# Tuning a helical minibinder against a Eurotiales hemopexin

Target, hemopexin from Eurotiales (possibly a single domain): MVDAAFYQEDIQEGYFFAGRKYARVKWTPYGSEETRTWGPVPIKDYWGSLNKAGFGTVEAVLPVDGATTEFYFFHGSSVARIKFTPKAGDDSITDGPLKITEKWKCLAGKGFDTVDVTLAVPGKTNEAYFFKGTRYVRLNVVDDRIVYGPANVVDEWPGLAKAGFDSIQASIPIPKDKAKLPGETYFFKGDKYVRVQVIASKPDVLTWGPYKLDDYWKTLDWL

Starting binder, 63 residues: RLSDPEDDALLAASVLYRLEEAEEGDPDARAYLMNFLAMPDDFEELREEVRRRLAEAGLGDDD

Here is the predicted structure of the unmutated complex.
């Protein structure tokens, strides 16, 4: 299964994390063309910043709004902000590691001591969805403020619910310049994936799937 | 769920775009529209337009 994924805009590739390994993938949304451009290789061999933070696995990754080379990486109850130049081997920690609920005090006591998925809210500056188990929350990650929730995925994400996704394990948004519909995002659970249109104040709409990962994501055969 | 007129407009534009594709025979666009029609949200005028145009194209759900 996919543990975490994120899109790197500067090279137009997705990073995919599973267990102690990661890979990069370049693919054409809505098509079948895809290439694994790097890996799978051990995280510890290529991410000095994650080694320094004690992150042997990656459970979620959130882009820093306005900074294409900075991301929050999540492991257990901890988060670290990491800056890296793609393919350069120059990754460094710019904040943390610290507890998720110390970085975002608005999450304290809400059941988000650990996080399964983080996803930037399409079209909403500095806002993210955090998912844990069958629940999610929408927060402003700069202001440290809950915007909505916590709430149940099945109650507020009818597109995911229709696909049988009462929880998710990873997500990767389709970049704005390649998305057929605004907010289209891949979601992964177990051996399956879906595409869903995510518009912040509207119920999500299922656009594709659920389908087995093995049938469509050949570049992820190392999971 | 918060209300935002810009988000309303994004969804409406998406629906109208997919409606044109469904009328041209795209089955994925039709499936999207059926999923939109099943949503618990408002948009009653847009929903009626979608139903009407799908029916005119012979793509309605009959129920």
């Amino acid at each position: 299964m996919v543990d975490a994924a994120f899109y790197q805009e500067d090279i137009q590739e997705g990073y995919f994390f599973a267990g102690r390994k990661y890979a990069r993938v370049k693919w054409t949304p809505y098509g079948s063309e895809e290439t694994r451009t790097w890996g799978p290789v051990p995280i510890k061999d290529y991410w000095g910043s994650l080694n320094k933070a004690g992150f042997g696995t990656v459970e979620a990754v959130l882009p820093v709004d306005g900074a294409t080379t900075e991301f929050y990486f999540f492991h257990g109850s901890s988060v670290a902000r990491i800056k890296f130049t793609p393919k350069a081997g120059d990754d460094s920690i710019t904040d943390g590691p610290l507890k998720i609920t110390e970085k975002w005090k608005c999450l304290a006591g809400k059941g988000f001591d650990t996080v399964d998925v983080t996803l930037a809210v399409p079209g909403k500056t500095n806002e993210a969805y955090f998912f844990k188990g069958t629940r999610y929350v929408r927060l402003n990650v700069v202001d440290d403020r809950i915007v909505y929730g916590p709430a149940n995925v099945v109650d507020e994400w009818p597109g995911l619910a229709k696909a049988g996704f009462d929880s998710i394990q990873a997500s990767i948004p389709i970049p704005k310049d390649k998305a057929k519909l605004p907010g289209e995002t891949y979601f992964f659970k177990g051996d399956k994936y879906v595409r869903v249109q995510v518009i912040a104040s509207k119920p999500d709409v299922l656009t594709w799937g659920p389908y087995k990962l093995d049938d469509y994501w050949k570049t992820l055969d190392w999971l | 769920r918060l209300s935002d007129p810009e988000d309303d407009a994004l969804l409406a534009a998406s629906v109208l775009y997919r409606l044109e594709e469904a009328e041209e025979g795209d089955p994925d666009a039709r499936a999207y529209l059926m999923n939109f029609l099943a949503m618990p949200d408002d948009f009653e005028e847009l929903r009626e337009e979608v139903r009407r145009r799908l029916a005119e194209a012979g793509l309605g759900d009959d129920d």

The target site combined nonpolar side chains (L181, P182, I199, V205) with polar Q197, S201 and T207 and several lysines, including K124, K162, K180 and K202. The binder met it with two helices and their flanking loops. Every structure and outcome here was computed, and none was checked by experiment. Each trial edited the baseline, meaning the best design up to that point.

## The end of helix 2 and the face of helix 1

Trial 1: Given M39Q, the variant was expected to bind better than the starting design. The binder's M39, in helix 2, had rested against target P203. Glutamine lay against P158 instead and hydrogen-bonded to the D204 backbone. An amide probably suited this spot because it can pair with exposed backbone, which methionine does poorly. This became the baseline.

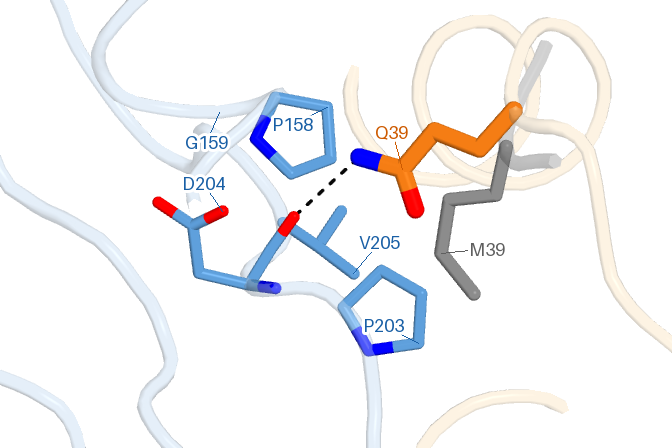
M39Q near target P158, P203 and D204, with the old side chain gray, the new one orange and target residues blue. In every panel, a dashed line is a polar contact in that particular model; the discussion ignores those that don't recur across predictions.

Trial 2: L10E/R18M/M34L/F43M likely favored complex formation. In helix 1, E10 kept leucine's contact with target P182 and also reached I199. M18 still met target L181, but no longer put a positive charge beside K180, plausibly relieving repulsion. Position 34 had no steady contact either way, and loop residue M43 only grazed target K202, where phenylalanine had packed. No edit could be credited alone, and all four were carried forward.

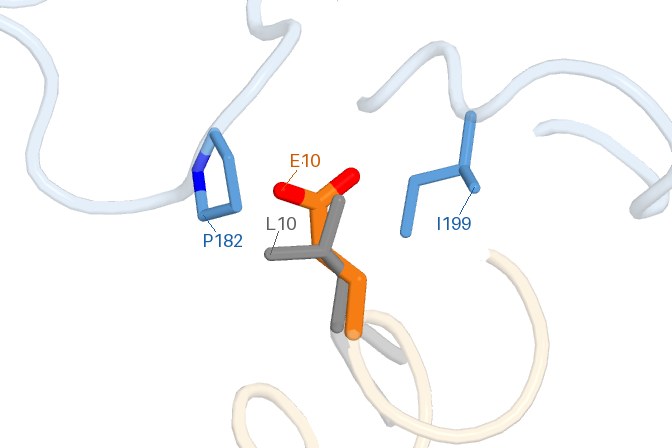
L10E beside target P182 and I199.

## The N-terminus and the surface around target K202

Trial 3: If tested, R1L/E10R/M43Y was predicted to come out far behind the baseline. The variant had no reliable pose, so only the old contacts offered clues. The binder's R1 had formed a salt bridge with target E156 and lain along S201, K202 and P203. Leucine could not supply that charge, while R10 added a cation facing a lysine-rich site. M43 had contributed little contact.

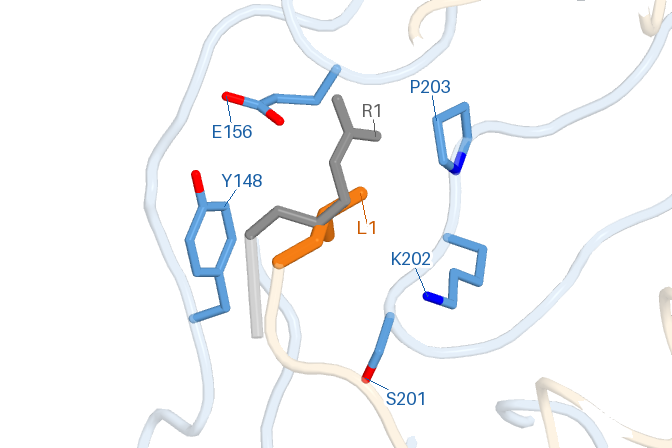
R1L with target Y148, E156, S201, K202 and P203.

Trial 4: Adopting D8E/F36L/Q39E was expected to weaken the hold on the target greatly. No convincing complex emerged. The binder's D8 had paired with target K202, and F36 had just brushed V205. Glutamate at 39 lacks the amide hydrogen that Q39 may have donated to the D204 backbone, but the cause was not isolated.

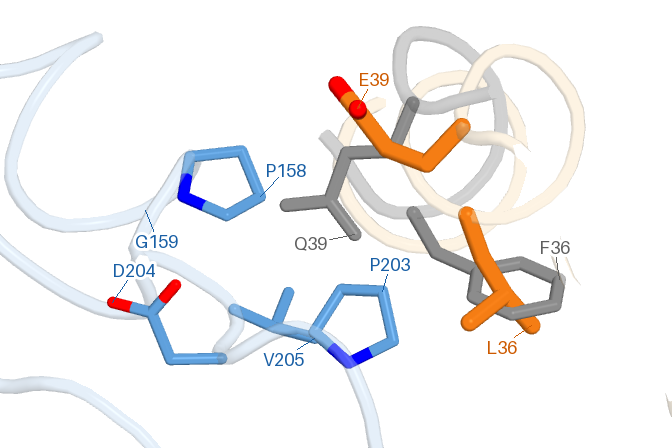
Q39E and F36L near target P158, D204 and V205.

## The middle of the site, around target Q197

Trial 5: With L11I/S14A/Y32H, the variant was expected to fall far short of the baseline, and its placement was uncertain. The binder's L11 had packed against target I199 and K202. S14 and Y32 had both hydrogen-bonded to target Q197, with Y32 also covering L181, V205 and T207. Removing both hydroxyls may have left Q197 poorly satisfied.

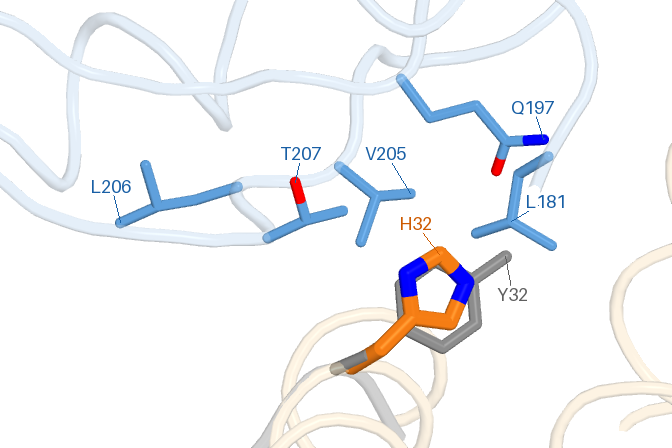
Y32H among target L181, Q197, V205 and T207.

Trial 6: Y32L alone likely disfavored complex formation strongly. Leucine kept target V205 and T207 but lost both L181 and the hydrogen bond to Q197. This helix 2 position apparently needed tyrosine's reach, its hydroxyl, or both.

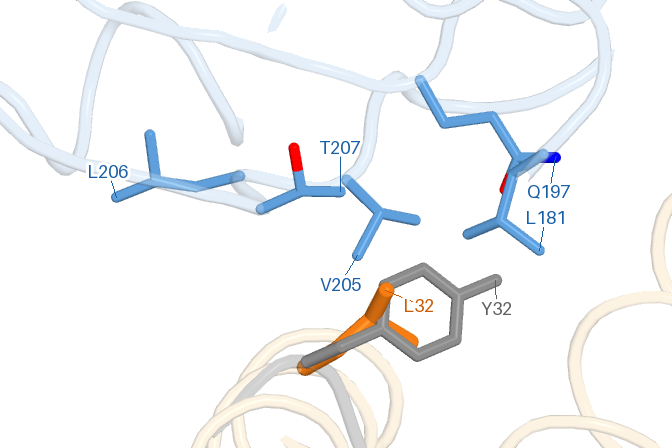
Y32L facing target L181, Q197, V205 and T207.

Trial 7: In a test, L2P/M18I/Y32F was predicted to finish far behind the baseline. Phenylalanine preserved tyrosine's packing partners but could not bond to target Q197, and I18 still met L181. P2 settled against target Y148, while the binder's R1 traded its backbone hydrogen bond to that residue for packing. The missing hydroxyl was a reasonable suspect, though the accompanying edits prevented a firm assignment.

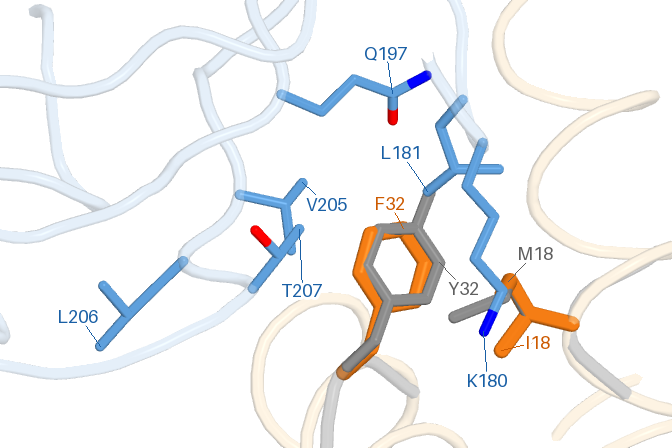
Y32F and M18I near target K180, L181, Q197 and V205.

## The flanks, at target K162 and K124

Trial 8: Were E10L/Q39H/P40V adopted, the target was expected to be held about equally tightly. L10 kept target P182 but lost I199. H39 met P158 and K162 without the D204 backbone bond, and loop residue V40 sat against P203, which proline had hardly reached. The binder's N35 gained a hydrogen bond to K162, while its D41 lost a salt bridge to K202. Gains and losses may have cancelled, and the baseline stayed.

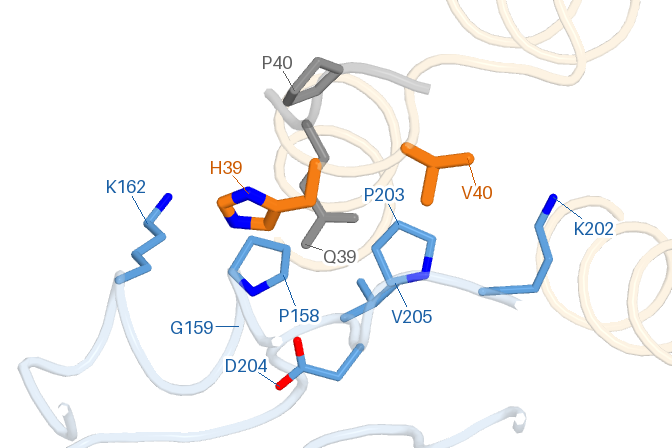
Q39H and P40V near target P158, K162, P203 and D204.

Trial 9: Given D7T, predicted binding fell far below the baseline. In helix 1, D7 had formed a salt bridge with target K124 and a hydrogen bond with S201. Neutral threonine made neither, merely resting on I199 and A200. The binder's R1 also lost its backbone bond to Y148, and D41 its pairing with K202. The carboxylate seemed to anchor this end of the helix.

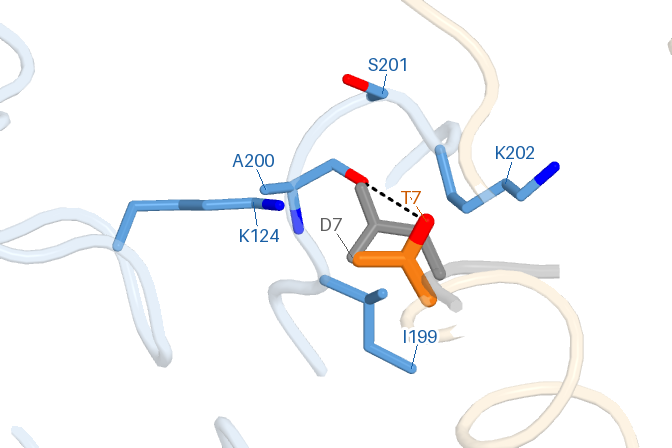
D7T beside target K124, I199, A200 and S201.

Trial 10: L2G/A38E/P40V likely promoted complex formation. A38 had made no steady contact, whereas E38 reached from helix 2 to form a salt bridge with target K162. V40 again packed against P203. G2, like leucine, only skimmed the target, but its flexibility may have helped the binder's R1 and D4 gain backbone hydrogen bonds to R138 and S201, respectively. The binder's Q39 lost its D204 bond, and D41 its K202 salt bridge. The three edits entered the baseline together, their separate shares unknown.

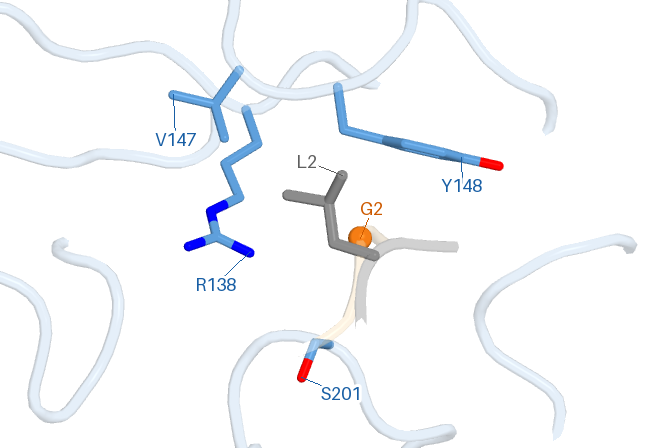
L2G near target R138, V147, Y148 and S201.

## Charged contacts and the central aromatic

Trial 11: If tested, R1H/D7M/D42E/M43N was expected to trail the baseline by a wide margin. No dependable pose was found. The edits removed the binder's R1 and D7, the charged partners of target E156 and K124. They also lengthened D42, now paired with target K202, and replaced the marginal M43. Losing D7 fitted trial 9, although the other edits could have contributed.

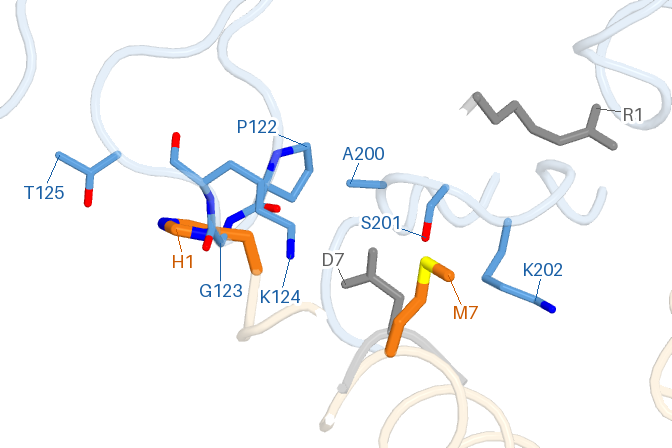
R1H and D7M, with the variant laid onto the earlier pose, near target K124, S201 and K202.

Trial 12: Adopting Y32W/E38K/D42Q was predicted to loosen the hold on the target severely, and the variant could not be placed with confidence. Tryptophan lacked the hydroxyl for target Q197 and added bulk. K38 put a like charge where the salt bridge to target K162 had been, and Q42 removed the charge paired with K202. Any of these could have hurt.

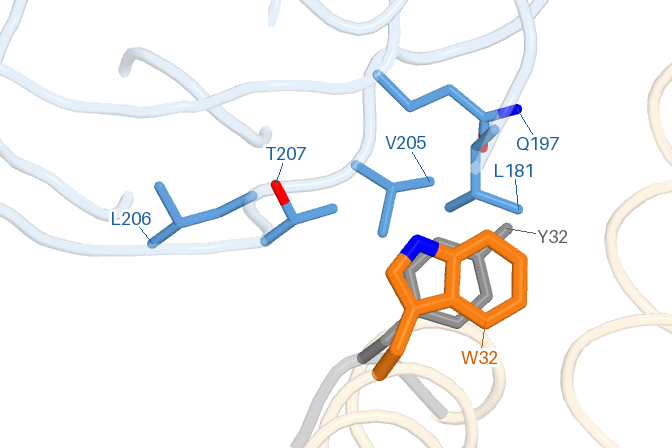
Y32W with target L181, Q197, V205 and T207.

## The N-terminal loop and the two helices

Trial 13: Given G2Y/D4I/E10N, the variant was expected to bind far worse than the baseline. The pose shifted, and Y2 landed on target G31, S32, W208 and Y216. I4 had no steady contact, where aspartate had engaged K124 and S201. N10 left P182 and I199 and only brushed V205 and L206. The binder's R1 lost its backbone bonds to R138 and Y148. Tyrosine's new contacts evidently did not compensate.

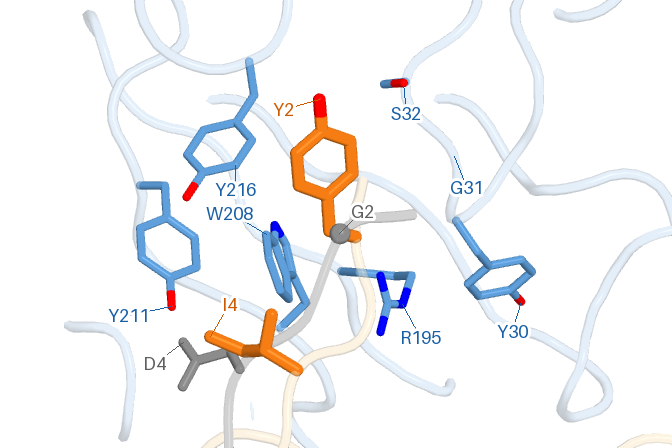
G2Y and D4I, with the old binder laid onto the new pose, near target G31, S32, W208 and Y216.

Trial 14: G2P likely left complex formation about unchanged, so glycine stayed. Proline packed against target Y148, while the binder's R1 lost its backbone bonds to R138 and Y148 and its packing against E156. Those bonds therefore looked replaceable, and flexibility at position 2 inessential. This also made P2 a less likely cause of the drop in trial 7.

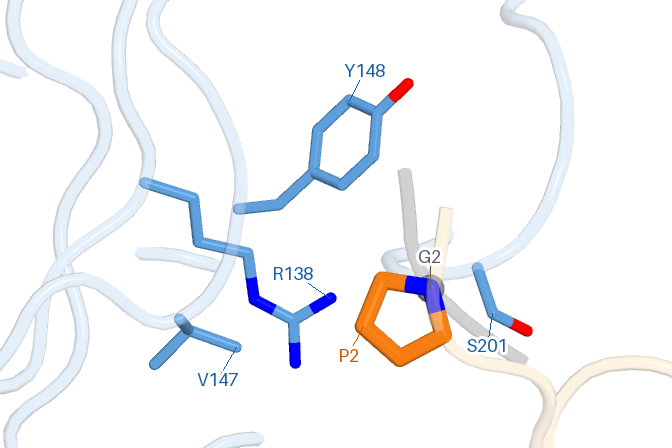
G2P beside target R138, Y148 and S201.

Trial 15: If tested, D7M/L11M/Y32M/Q39F was predicted to land far behind the baseline. M7 lay against target K124, I199 and A200, M11 and M32 kept their predecessors' packing partners, and F39 covered P158, G159 and K162. However, D7's salt bridge and S201 bond disappeared, as did Y32's bond to Q197 and the bond Q39 had by then formed to the L206 backbone. The binder's R1 and D4 also lost backbone bonds. Despite small gains at its N35 and M43, nonpolar packing seemed a poor substitute for these polar contacts.

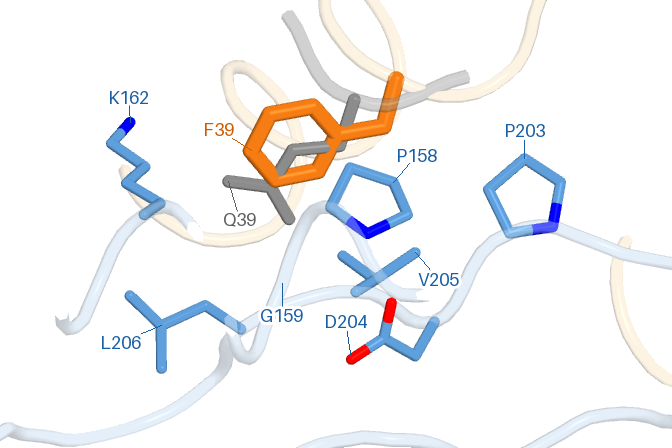
Q39F near target P158, G159, K162 and L206.

## What the predictions favored at this site

The best design came from trial 10 and carried L2G/L10E/R18M/M34L/A38E/M39Q/P40V/F43M. Its modelled interface was confident, and it was predicted to bind far better than the start.

Final binder: RGSDPEDDAELAASVLYMLEEAEEGDPDARAYLLNFLEQVDDMEELREEVRRRLAEAGLGDDD

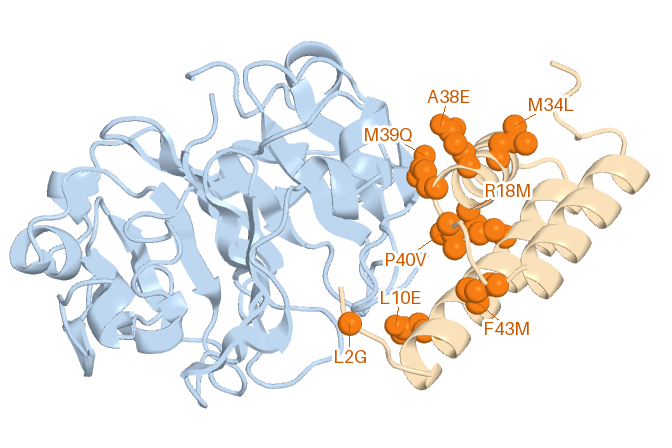
The final complex, with the target pale blue, the binder pale orange and side chains that differ from the start as orange spheres.

Single edits gave the clearest lessons. The predictions favored tyrosine at binder position 32, covering target L181, V205 and T207 while bonding to Q197. They favored aspartate at 7, engaging K124 and S201, and glutamine over methionine at 39, within reach of target backbone.

With less direct support, they favored binder R1 against target E156 and acids at 4, 8, 38 and 42 facing K124, K202 and K162. Binder S14 supplied another hydroxyl for Q197, while L11, M18 and V40 provided nonpolar contact with I199, L181 and P203, respectively. Position 2 accepted glycine or proline.

The changes to avoid were replacing binder Y32 or D7, and probably also placing positive charge beside the target's lysines or trading paired polar groups for packing alone.